Replacements in an antibody Fv against a Nocardioides SCP domain-containing protein

The target is an SCP domain-containing protein from an unclassified Nocardioides, possibly a single domain of the full protein.

Target sequence: MFNNVLESAAVLLTNTKRALAGCRPLRINTDLRQAARNHSRRMAQAGVMSHQLPGEMRLGRRITASGYTGWTRVAENIAAGFNTAPRVMSAWWASYSHHRNIADCSLREIGIGVVWTGRRMYWTQDFGRR

Starting Fv: VH: QVQLVQSGAEVKKPGASVKVSCKASGYTFTGLTVHWVRQAPGQRLEWMGWINANNGYTKYSQKFQGRVTITRDTSASTAYMELSSLRSEDTAVYYCAGHRYSPKRLELKEYWGQGTLVTVSS VL: DIQMTQSPSTLSASVGDRVTITCRASQSVFNILAWYQQKPGKAPKLLIYDTSKLQSGVPSRFSGSGSGTEFTLTISSLQPDDFATYYCQQILPFSITFGQGTKVEIK

The two are predicted to dock like this:
Amino acid sequence: MFNNVLESAAVLLTNTKRALAGCRPLRINTDLRQAARNHSRRMAQAGVMSHQLPGEMRLGRRITASGYTGWTRVAENIAAGFNTAPRVMSAWWASYSHHRNIADCSLREIGIGVVWTGRRMYWTQDFGRR
Amino acid sequence: QVQLVQSGAEVKKPGASVKVSCKASGYTFTGLTVHWVRQAPGQRLEWMGWINANNGYTKYSQKFQGRVTITRDTSASTAYMELSSLRSEDTAVYYCAGHRYSPKRLELKEYWGQGTLVTVSS
Amino acid sequence: DIQMTQSPSTLSASVGDRVTITCRASQSVFNILAWYQQKPGKAPKLLIYDTSKLQSGVPSRFSGSGSGTEFTLTISSLQPDDFATYYCQQILPFSITFGQGTKVEIK
């Protein structure tokens, strides 16, 4: 189950934290959103958090396969078990590696996908630059 | 020991421009986002804009868009705010504030300049 | 712009009192809310960010709570150094706005 409201709130909060880092806001890209949604669904089906599930393409190939082509940079943050956008954003921001992706001022576009399983929520935040 | 030191007070006539400087020391200047905030006598704080000291990207408050220009000189570790077409309502103390976040320490660091009084009188 | 409204505008209190200041946003700011203290002739000082996170060096008698549109700054036991004006601030990405301030005075 995807949730447009949570995904949109997470994009807004991502851009808020980027403003704190002095970066321009990211534009929503529908191909990145589809890649993020697909990955969240796969994590939810497997019950596992991973940037690459068994049988899954690596990040760059997954993003290209969703139609986001010609990119020079991609990045990804994932999370599970957070039921609101402020909570997942706080967790990502407090983590050095996730923070670096959000605060990377060279990125231009974003897609977020969130899937609720009935008991646990899976989040994927995909970034790109073309 | 991060310090932000601002230029001195200024008196201007309506229609003129003012340029206030904010020099940073004690930290790598390009690691800061520098905000400009003003406060007219007896009034609330009012955000004007910010600049990323590393890449020069700026964001302006809609109220000041078109009248404010924020710049920086990385070799001098200095940010500047220029406000044009001054009016008496622009009489205020103008502050710069440097902002950075350390995710390893989970610490927000914020440093303020001492403020610069700009008086606009006919 | 998101309007930030504080209450009360002025508050008279004695040393040792519990002080509560509220801030209401005209629309949700999620948890992205800061509190500042300012004394006459001085630059503002950040106390709390992200609703409830204390800035380094800020005494533990200060605390923040709330979410969405309503937020509270609490001083559990007022000290002489705490007589000042307090401002809330929101920082959603297209606009940064402050409340009008709450002056805490000696009773």

The site comprises a helical face from Ala9 to Ala21, the following loop from Gly22 to Pro25, and a neighbouring patch around Trp93, Tyr96 and His99. All structures and binding effects here are computed predictions, not measurements. Numbering is sequential along each chain, and each mutant is compared with the parent, the best design up to that point.

1. Bottom line on heavy-chain p.Tyr57Phe + p.Pro103Val and light-chain p.Phe30Leu + p.Pro93Gly: poorer predicted binding. Both heavy-chain positions keep their partners. Light-chain Leu30 loses target Leu12 and Pro86, while Gly93 trades proline's packing for a backbone hydrogen bond to target Thr16. Thinner hydrophobic cover may matter, but no replacement is isolated. The parent stays.

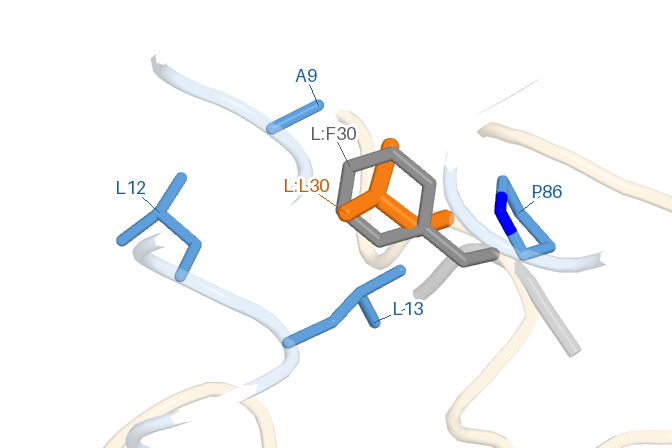
Light-chain p.Phe30Leu near target Ala9, Leu12, Leu13 and Pro86, with the old side chain gray, the new one orange and target residues blue. Dashes in these pictures mark polar contacts in a single prediction; some don't hold up in repeat predictions, and the text doesn't count them.

2. Consider heavy-chain p.Asn55Asp + p.Leu106Met + p.Glu107Lys and light-chain p.Phe94Ser. Predicted affinity is raised relative to the parent. In CDR-H3, Leu106 packs only against target Ala94, whereas the longer, flexible Met106 also reaches Tyr96 and His99. Heavy-chain Tyr101 gains a hydrogen bond to target His99. Heavy-chain Asp55 only grazes target Arg24, Lys107 has no lasting partner, and light-chain Ser94 gives up target Pro25. Broader CDR-H3 contact may explain the gain, though credit cannot be divided. All four replacements carry forward.

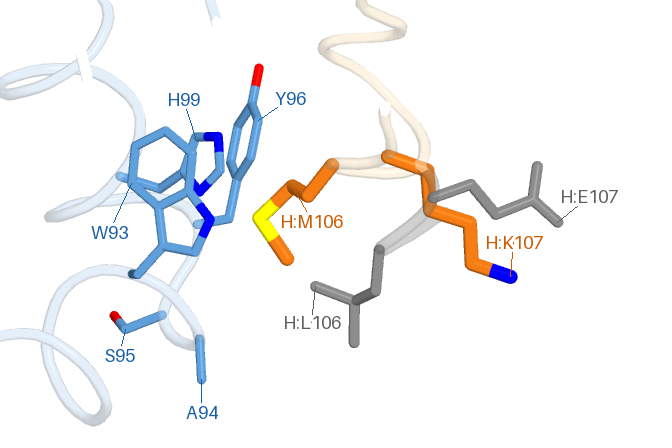
Heavy-chain p.Leu106Met + p.Glu107Lys near target Trp93 to Tyr96 and His99, with the old binder overlaid on the new pose.

3. The heavy-chain p.Asp55Gly change is predicted to be neutral for binding. Glycine drops this CDR-H2 position's glancing contact with target Arg24, which seems to contribute little in this parent. Asp55 stays.

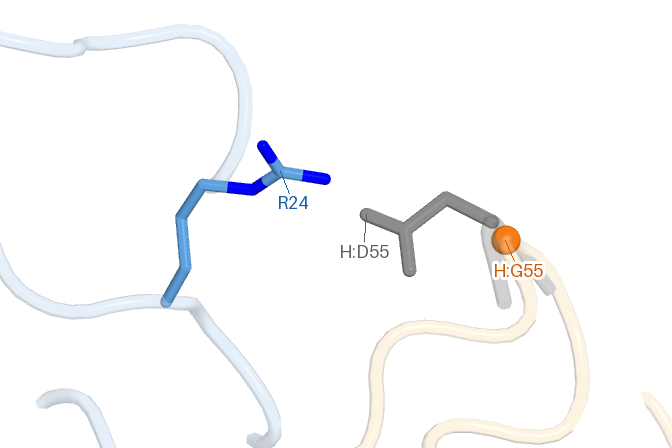
Heavy-chain p.Asp55Gly beside target Arg24.

4. With heavy-chain p.Tyr57Arg and light-chain p.Phe30Arg + p.Ile32Tyr + p.Leu92Val in place, the binder plausibly binds far worse, according to the prediction. It has no reliable pose, so new contacts are unknown. In the parent, heavy-chain Tyr57 lies against target Arg24 and Pro25, and the three light-chain residues cover the largely nonpolar helix face. Arginine may suit neither spot. The parent stays.

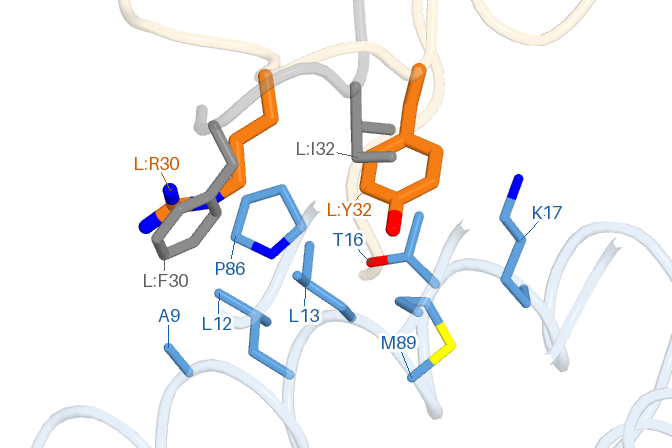
Light-chain p.Ile32Tyr + p.Phe30Arg near target Leu12, Leu13, Thr16 and Pro86.

5. Assessed as a set, heavy-chain p.Pro103Val and light-chain p.Pro93Gly + p.Ile96Phe are predicted to outperform the parent. Heavy-chain Pro103 only brushes target Tyr96, whereas Val103 packs against Arg100. In CDR-L3, Gly93 again exchanges packing on target Leu12, Asn15 and Thr16 for a backbone hydrogen bond to Thr16. Light-chain Phe96 makes no stable contact here. Removing the prolines may let both loops settle better, although the same pair is part of unsuccessful mutant 1, so context matters. All three carry forward.

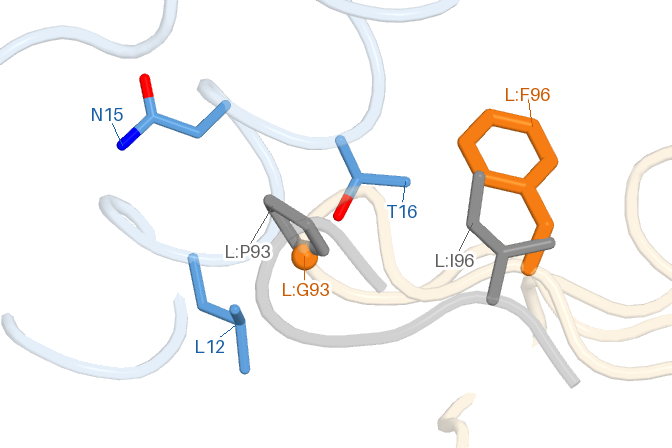
Light-chain p.Pro93Gly + p.Ile96Phe near target Leu12, Asn15 and Thr16.

6. Bottom line on light-chain p.Phe30Leu: improved predicted binding. In this parent, CDR-L1 Phe30 reaches only target Leu13 and Pro86, and leucine adds Ala9 and Leu12. Light-chain Ile32 and Tyr49 gain target Leu20, and heavy-chain Val103 gains target Ala103, while a few other contacts lapse. The smaller aliphatic side chain seems to fit the helix better in this setting, a benefit not apparent in mutant 1. Leu30 carries forward.

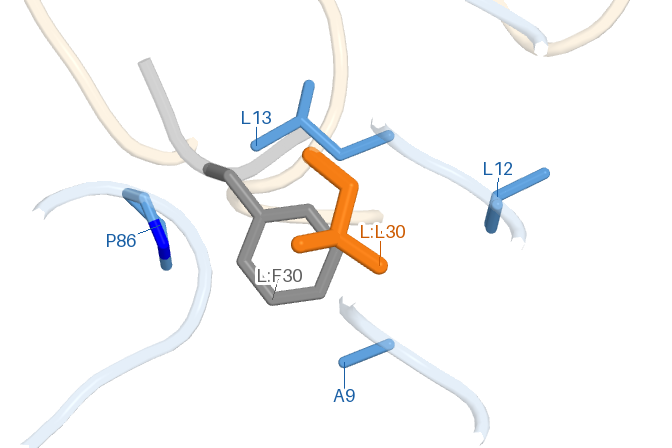
Light-chain p.Phe30Leu against target Ala9, Leu12, Leu13 and Pro86.

7. Consider heavy-chain p.Tyr57Arg + p.Tyr101Asn + p.Met106Glu. Computed affinity is sharply lowered, and the pose shifts. Heavy-chain Tyr101 spans target Leu20, Ala21 and Trp93 and hydrogen-bonds to His99, but asparagine keeps only Ala21. Glu106 leaves target Tyr96 and His99, and Arg57 hardly reaches target Arg24. A salt bridge that heavy-chain Asp55 makes with Arg24 in the current parent also breaks. Losing so much packing probably accounts for the drop. The parent stays.

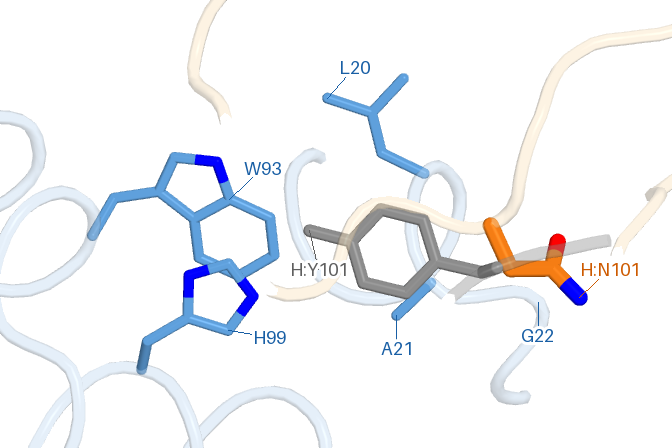
Heavy-chain p.Tyr101Asn near target Leu20, Ala21, Gly22, Trp93 and His99.

8. The heavy-chain p.Met106Arg change is neutral for modelled binding. Arginine keeps methionine's packing on target Tyr96 and His99 and adds a hydrogen bond to the Ala94 backbone, while contacts with target Gly22 and Leu20 lapse elsewhere. Its long aliphatic stem appears able to stand in for methionine. Met106 stays.

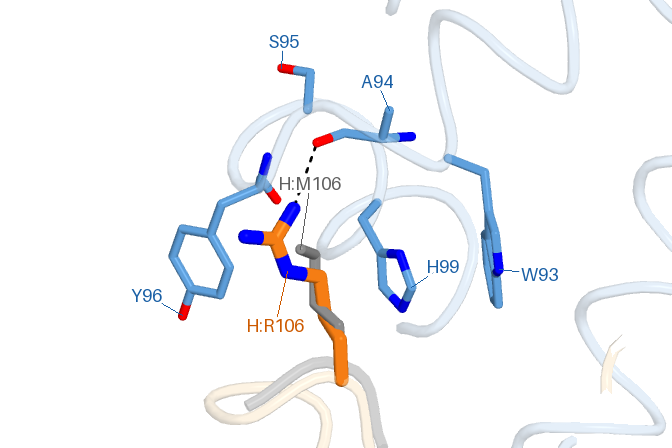
Heavy-chain p.Met106Arg near target Trp93 to Tyr96 and His99.

9. With light-chain p.Val29Gly in place, the binder is expected to bind about the same. Val29 has no steady partner, and glycine only skims target Leu13 and Pro86. Light-chain Leu30 loses Pro86 at no evident cost, suggesting that this edge of the site is forgiving. Val29 stays.

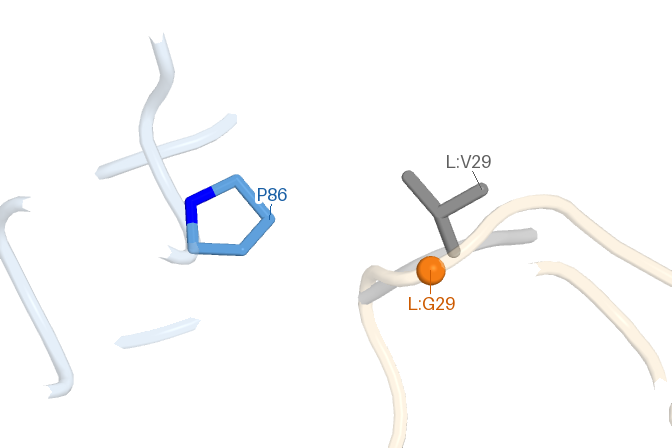
Light-chain p.Val29Gly beside target Pro86.

10. Assessed together, heavy-chain p.Asp55Ser and light-chain p.Gly93Ser + p.Ser94Thr are predicted to underperform the parent by a wide margin. All three positions lose their target contacts: the Arg24 salt bridge, the Thr16 hydrogen bond and the Pro25 packing that Ser94 makes in this parent. Serine cannot supply the charge at 55 and may disfavor the backbone shape glycine allows at 93, but these effects are not separated. The parent stays.

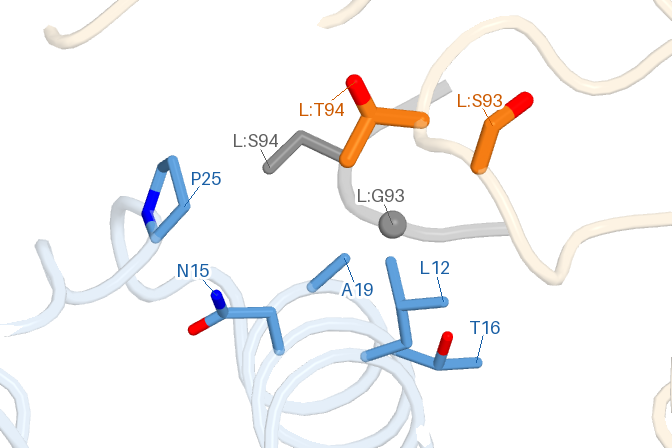
Light-chain p.Gly93Ser + p.Ser94Thr near target Leu12, Asn15, Thr16, Ala19 and Pro25.

11. Bottom line on heavy-chain p.Asp55Tyr: much poorer predicted binding. Tyrosine packs against target Cys105 instead of pairing with Arg24. Heavy-chain Tyr57 loses target Pro25, and light-chain Ile32 and Tyr49 lose target Leu20. Glycine is tolerated in mutant 3, whose parent lacks the salt bridge, so the cost here may reflect the lost bridge, the added bulk or both. Asp55 stays.

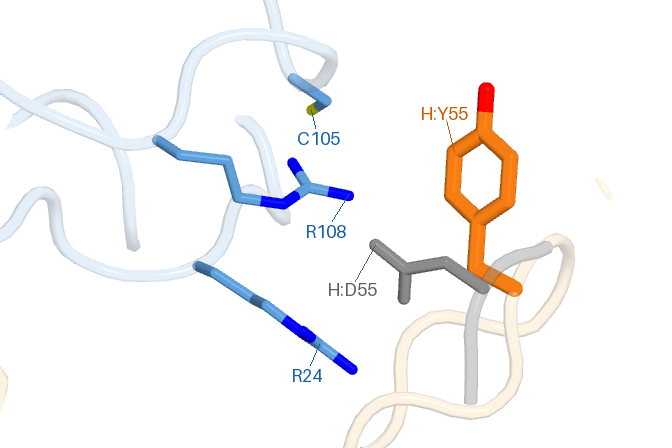
Heavy-chain p.Asp55Tyr near target Arg24, Cys105 and Arg108.

12. Consider heavy-chain p.Tyr57Ala + p.Met106Tyr and light-chain p.Asp50Gln. Predicted affinity is greatly lowered, and no trustworthy pose emerges. Alanine removes the ring lying on target Arg24 and Pro25, and tyrosine may be too rigid for methionine's place against target Tyr96 and His99. Glutamine cannot reproduce the salt bridge from CDR-L2 Asp50 to target Lys17. Any of these could contribute. The parent stays.

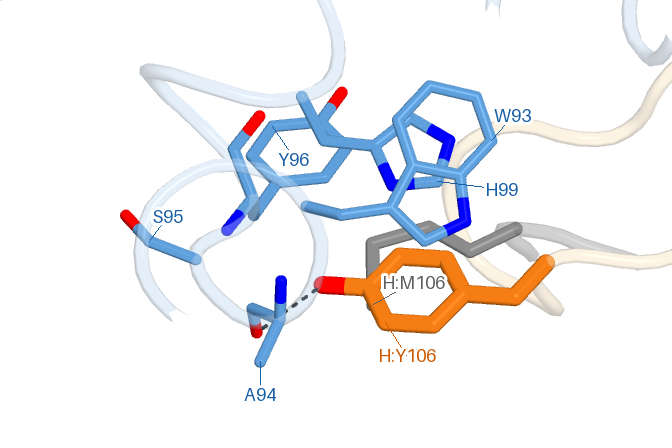
Heavy-chain p.Met106Tyr near target Trp93 to Tyr96 and His99.

13. The light-chain p.Asp50Asn change leaves predicted binding about level. The salt bridge to target Lys17 becomes a hydrogen bond, packing on Leu20 persists, and a hydrogen bond to Trp93 goes. A short polar side chain seems sufficient, so lost charge alone is unlikely to explain mutant 12. Asp50 stays.

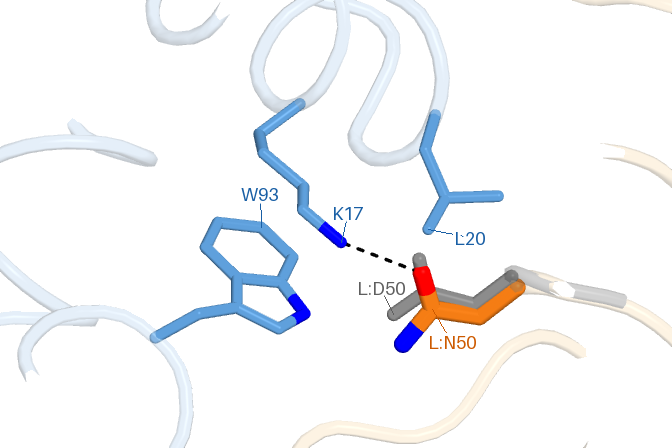
Light-chain p.Asp50Asn near target Lys17, Leu20 and Trp93.

14. With light-chain p.Leu92Ile in place, the binder plausibly binds the same, by prediction. Both isomers pack against target Leu12, so the exact branching appears unimportant. Leu92 stays.

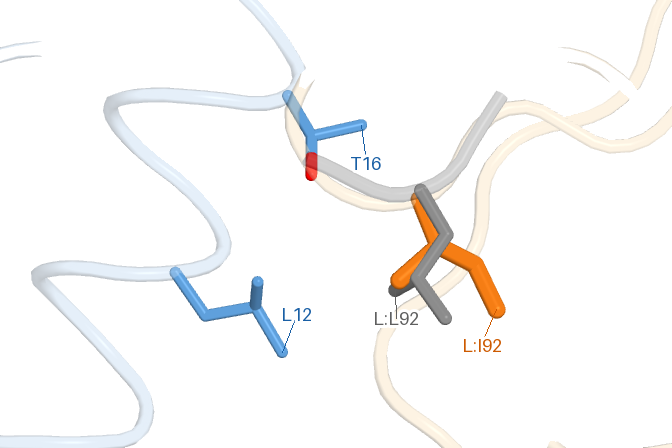
Light-chain p.Leu92Ile beside target Leu12 and Thr16.

15. Assessed jointly, heavy-chain p.Trp50Gln + p.Asp55Thr + p.Tyr57Asp and light-chain p.Leu92Ile fall far below the parent in predicted binding. Heavy-chain Gln50 loses tryptophan's packing on target Gly22, and Thr55 loses target Arg24. Asp57 takes over that salt bridge but gives up the packing on Arg24 and Pro25. Since light-chain Ile92 is neutral alone and still meets target Leu12, the CDR-H2 replacements are the likelier cause. The parent stays.

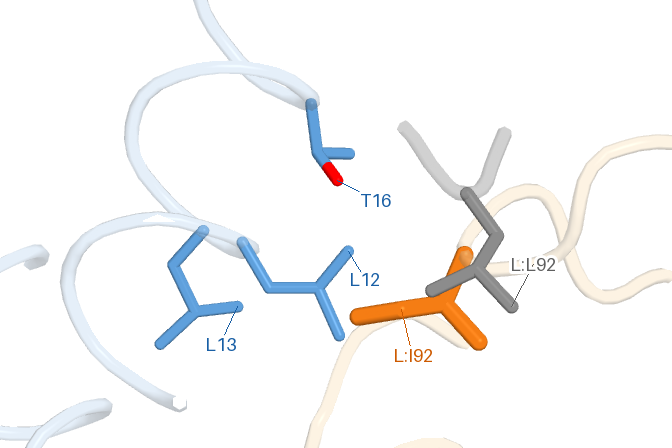
Light-chain p.Leu92Ile near target Leu12, Leu13 and Thr16.

16. Bottom line on heavy-chain p.Asp55Ala + p.Tyr57Lys + p.Leu108Ile and light-chain p.Ile32Arg: far poorer predicted binding. The pose is too uncertain to assign contacts. In the parent, heavy-chain Asp55 and Tyr57 hold target Arg24, Leu108 only grazes target Leu20, and light-chain Ile32 packs against target Thr16, Lys17 and Leu20. Placing positive charges next to Arg24 and Lys17 may add repulsion to lost packing. The parent stays.

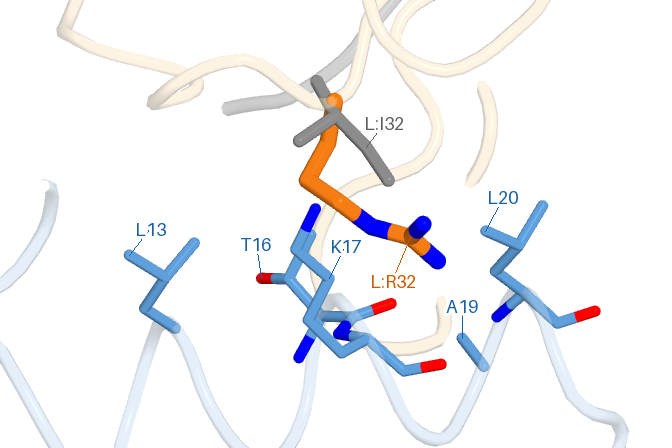
Light-chain p.Ile32Arg near target Leu13, Thr16, Lys17, Ala19 and Leu20, with the mutant overlaid on the parent's pose.

The best design overall is mutant 6, which has a confidently modelled interface and is predicted to bind far better than the start. It carries heavy-chain p.Asn55Asp + p.Pro103Val + p.Leu106Met + p.Glu107Lys and light-chain p.Phe30Leu + p.Pro93Gly + p.Phe94Ser + p.Ile96Phe.

Final Fv: VH: QVQLVQSGAEVKKPGASVKVSCKASGYTFTGLTVHWVRQAPGQRLEWMGWINANDGYTKYSQKFQGRVTITRDTSASTAYMELSSLRSEDTAVYYCAGHRYSVKRMKLKEYWGQGTLVTVSS VL: DIQMTQSPSTLSASVGDRVTITCRASQSVLNILAWYQQKPGKAPKLLIYDTSKLQSGVPSRFSGSGSGTEFTLTISSLQPDDFATYYCQQILGSSFTFGQGTKVEIK

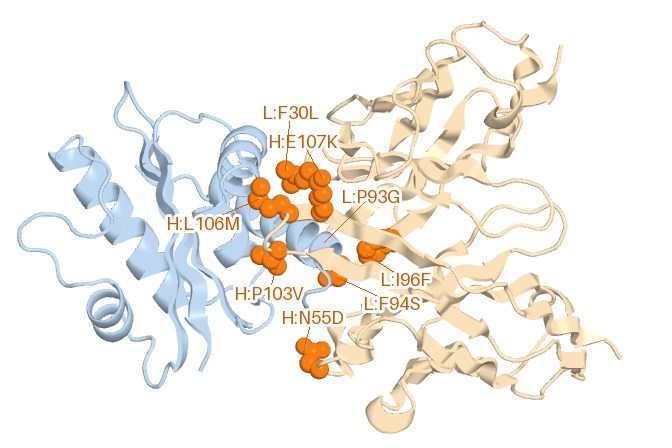
The final complex, with the target pale blue, the binder pale orange and side chains that differ from the start as orange spheres.

Along the target helix, the predictions favor aliphatic light-chain residues: Leu30 on Ala9, Leu12, Leu13 and Pro86, Ile32 on Thr16 to Leu20, and leucine or isoleucine at 92. They also favor light-chain Gly93 for its backbone bond to target Thr16, and aspartate or asparagine at light-chain 50, facing target Lys17.

At the target's Gly22 to Pro25 loop, they favor heavy-chain Trp50 and Tyr57 for packing, with Asp55 paired to Arg24. Around target Trp93 to Ala103, they favor heavy-chain Tyr101, Val103 and a long, flexible methionine or arginine at 106.

The clearest single replacement to avoid is tyrosine at heavy-chain 55. The predictions also disfavor stripping aromatic rings from heavy-chain 50, 57 and 101, or adding positive charge beside target Lys17 and Arg24, though that evidence comes only from combined replacements.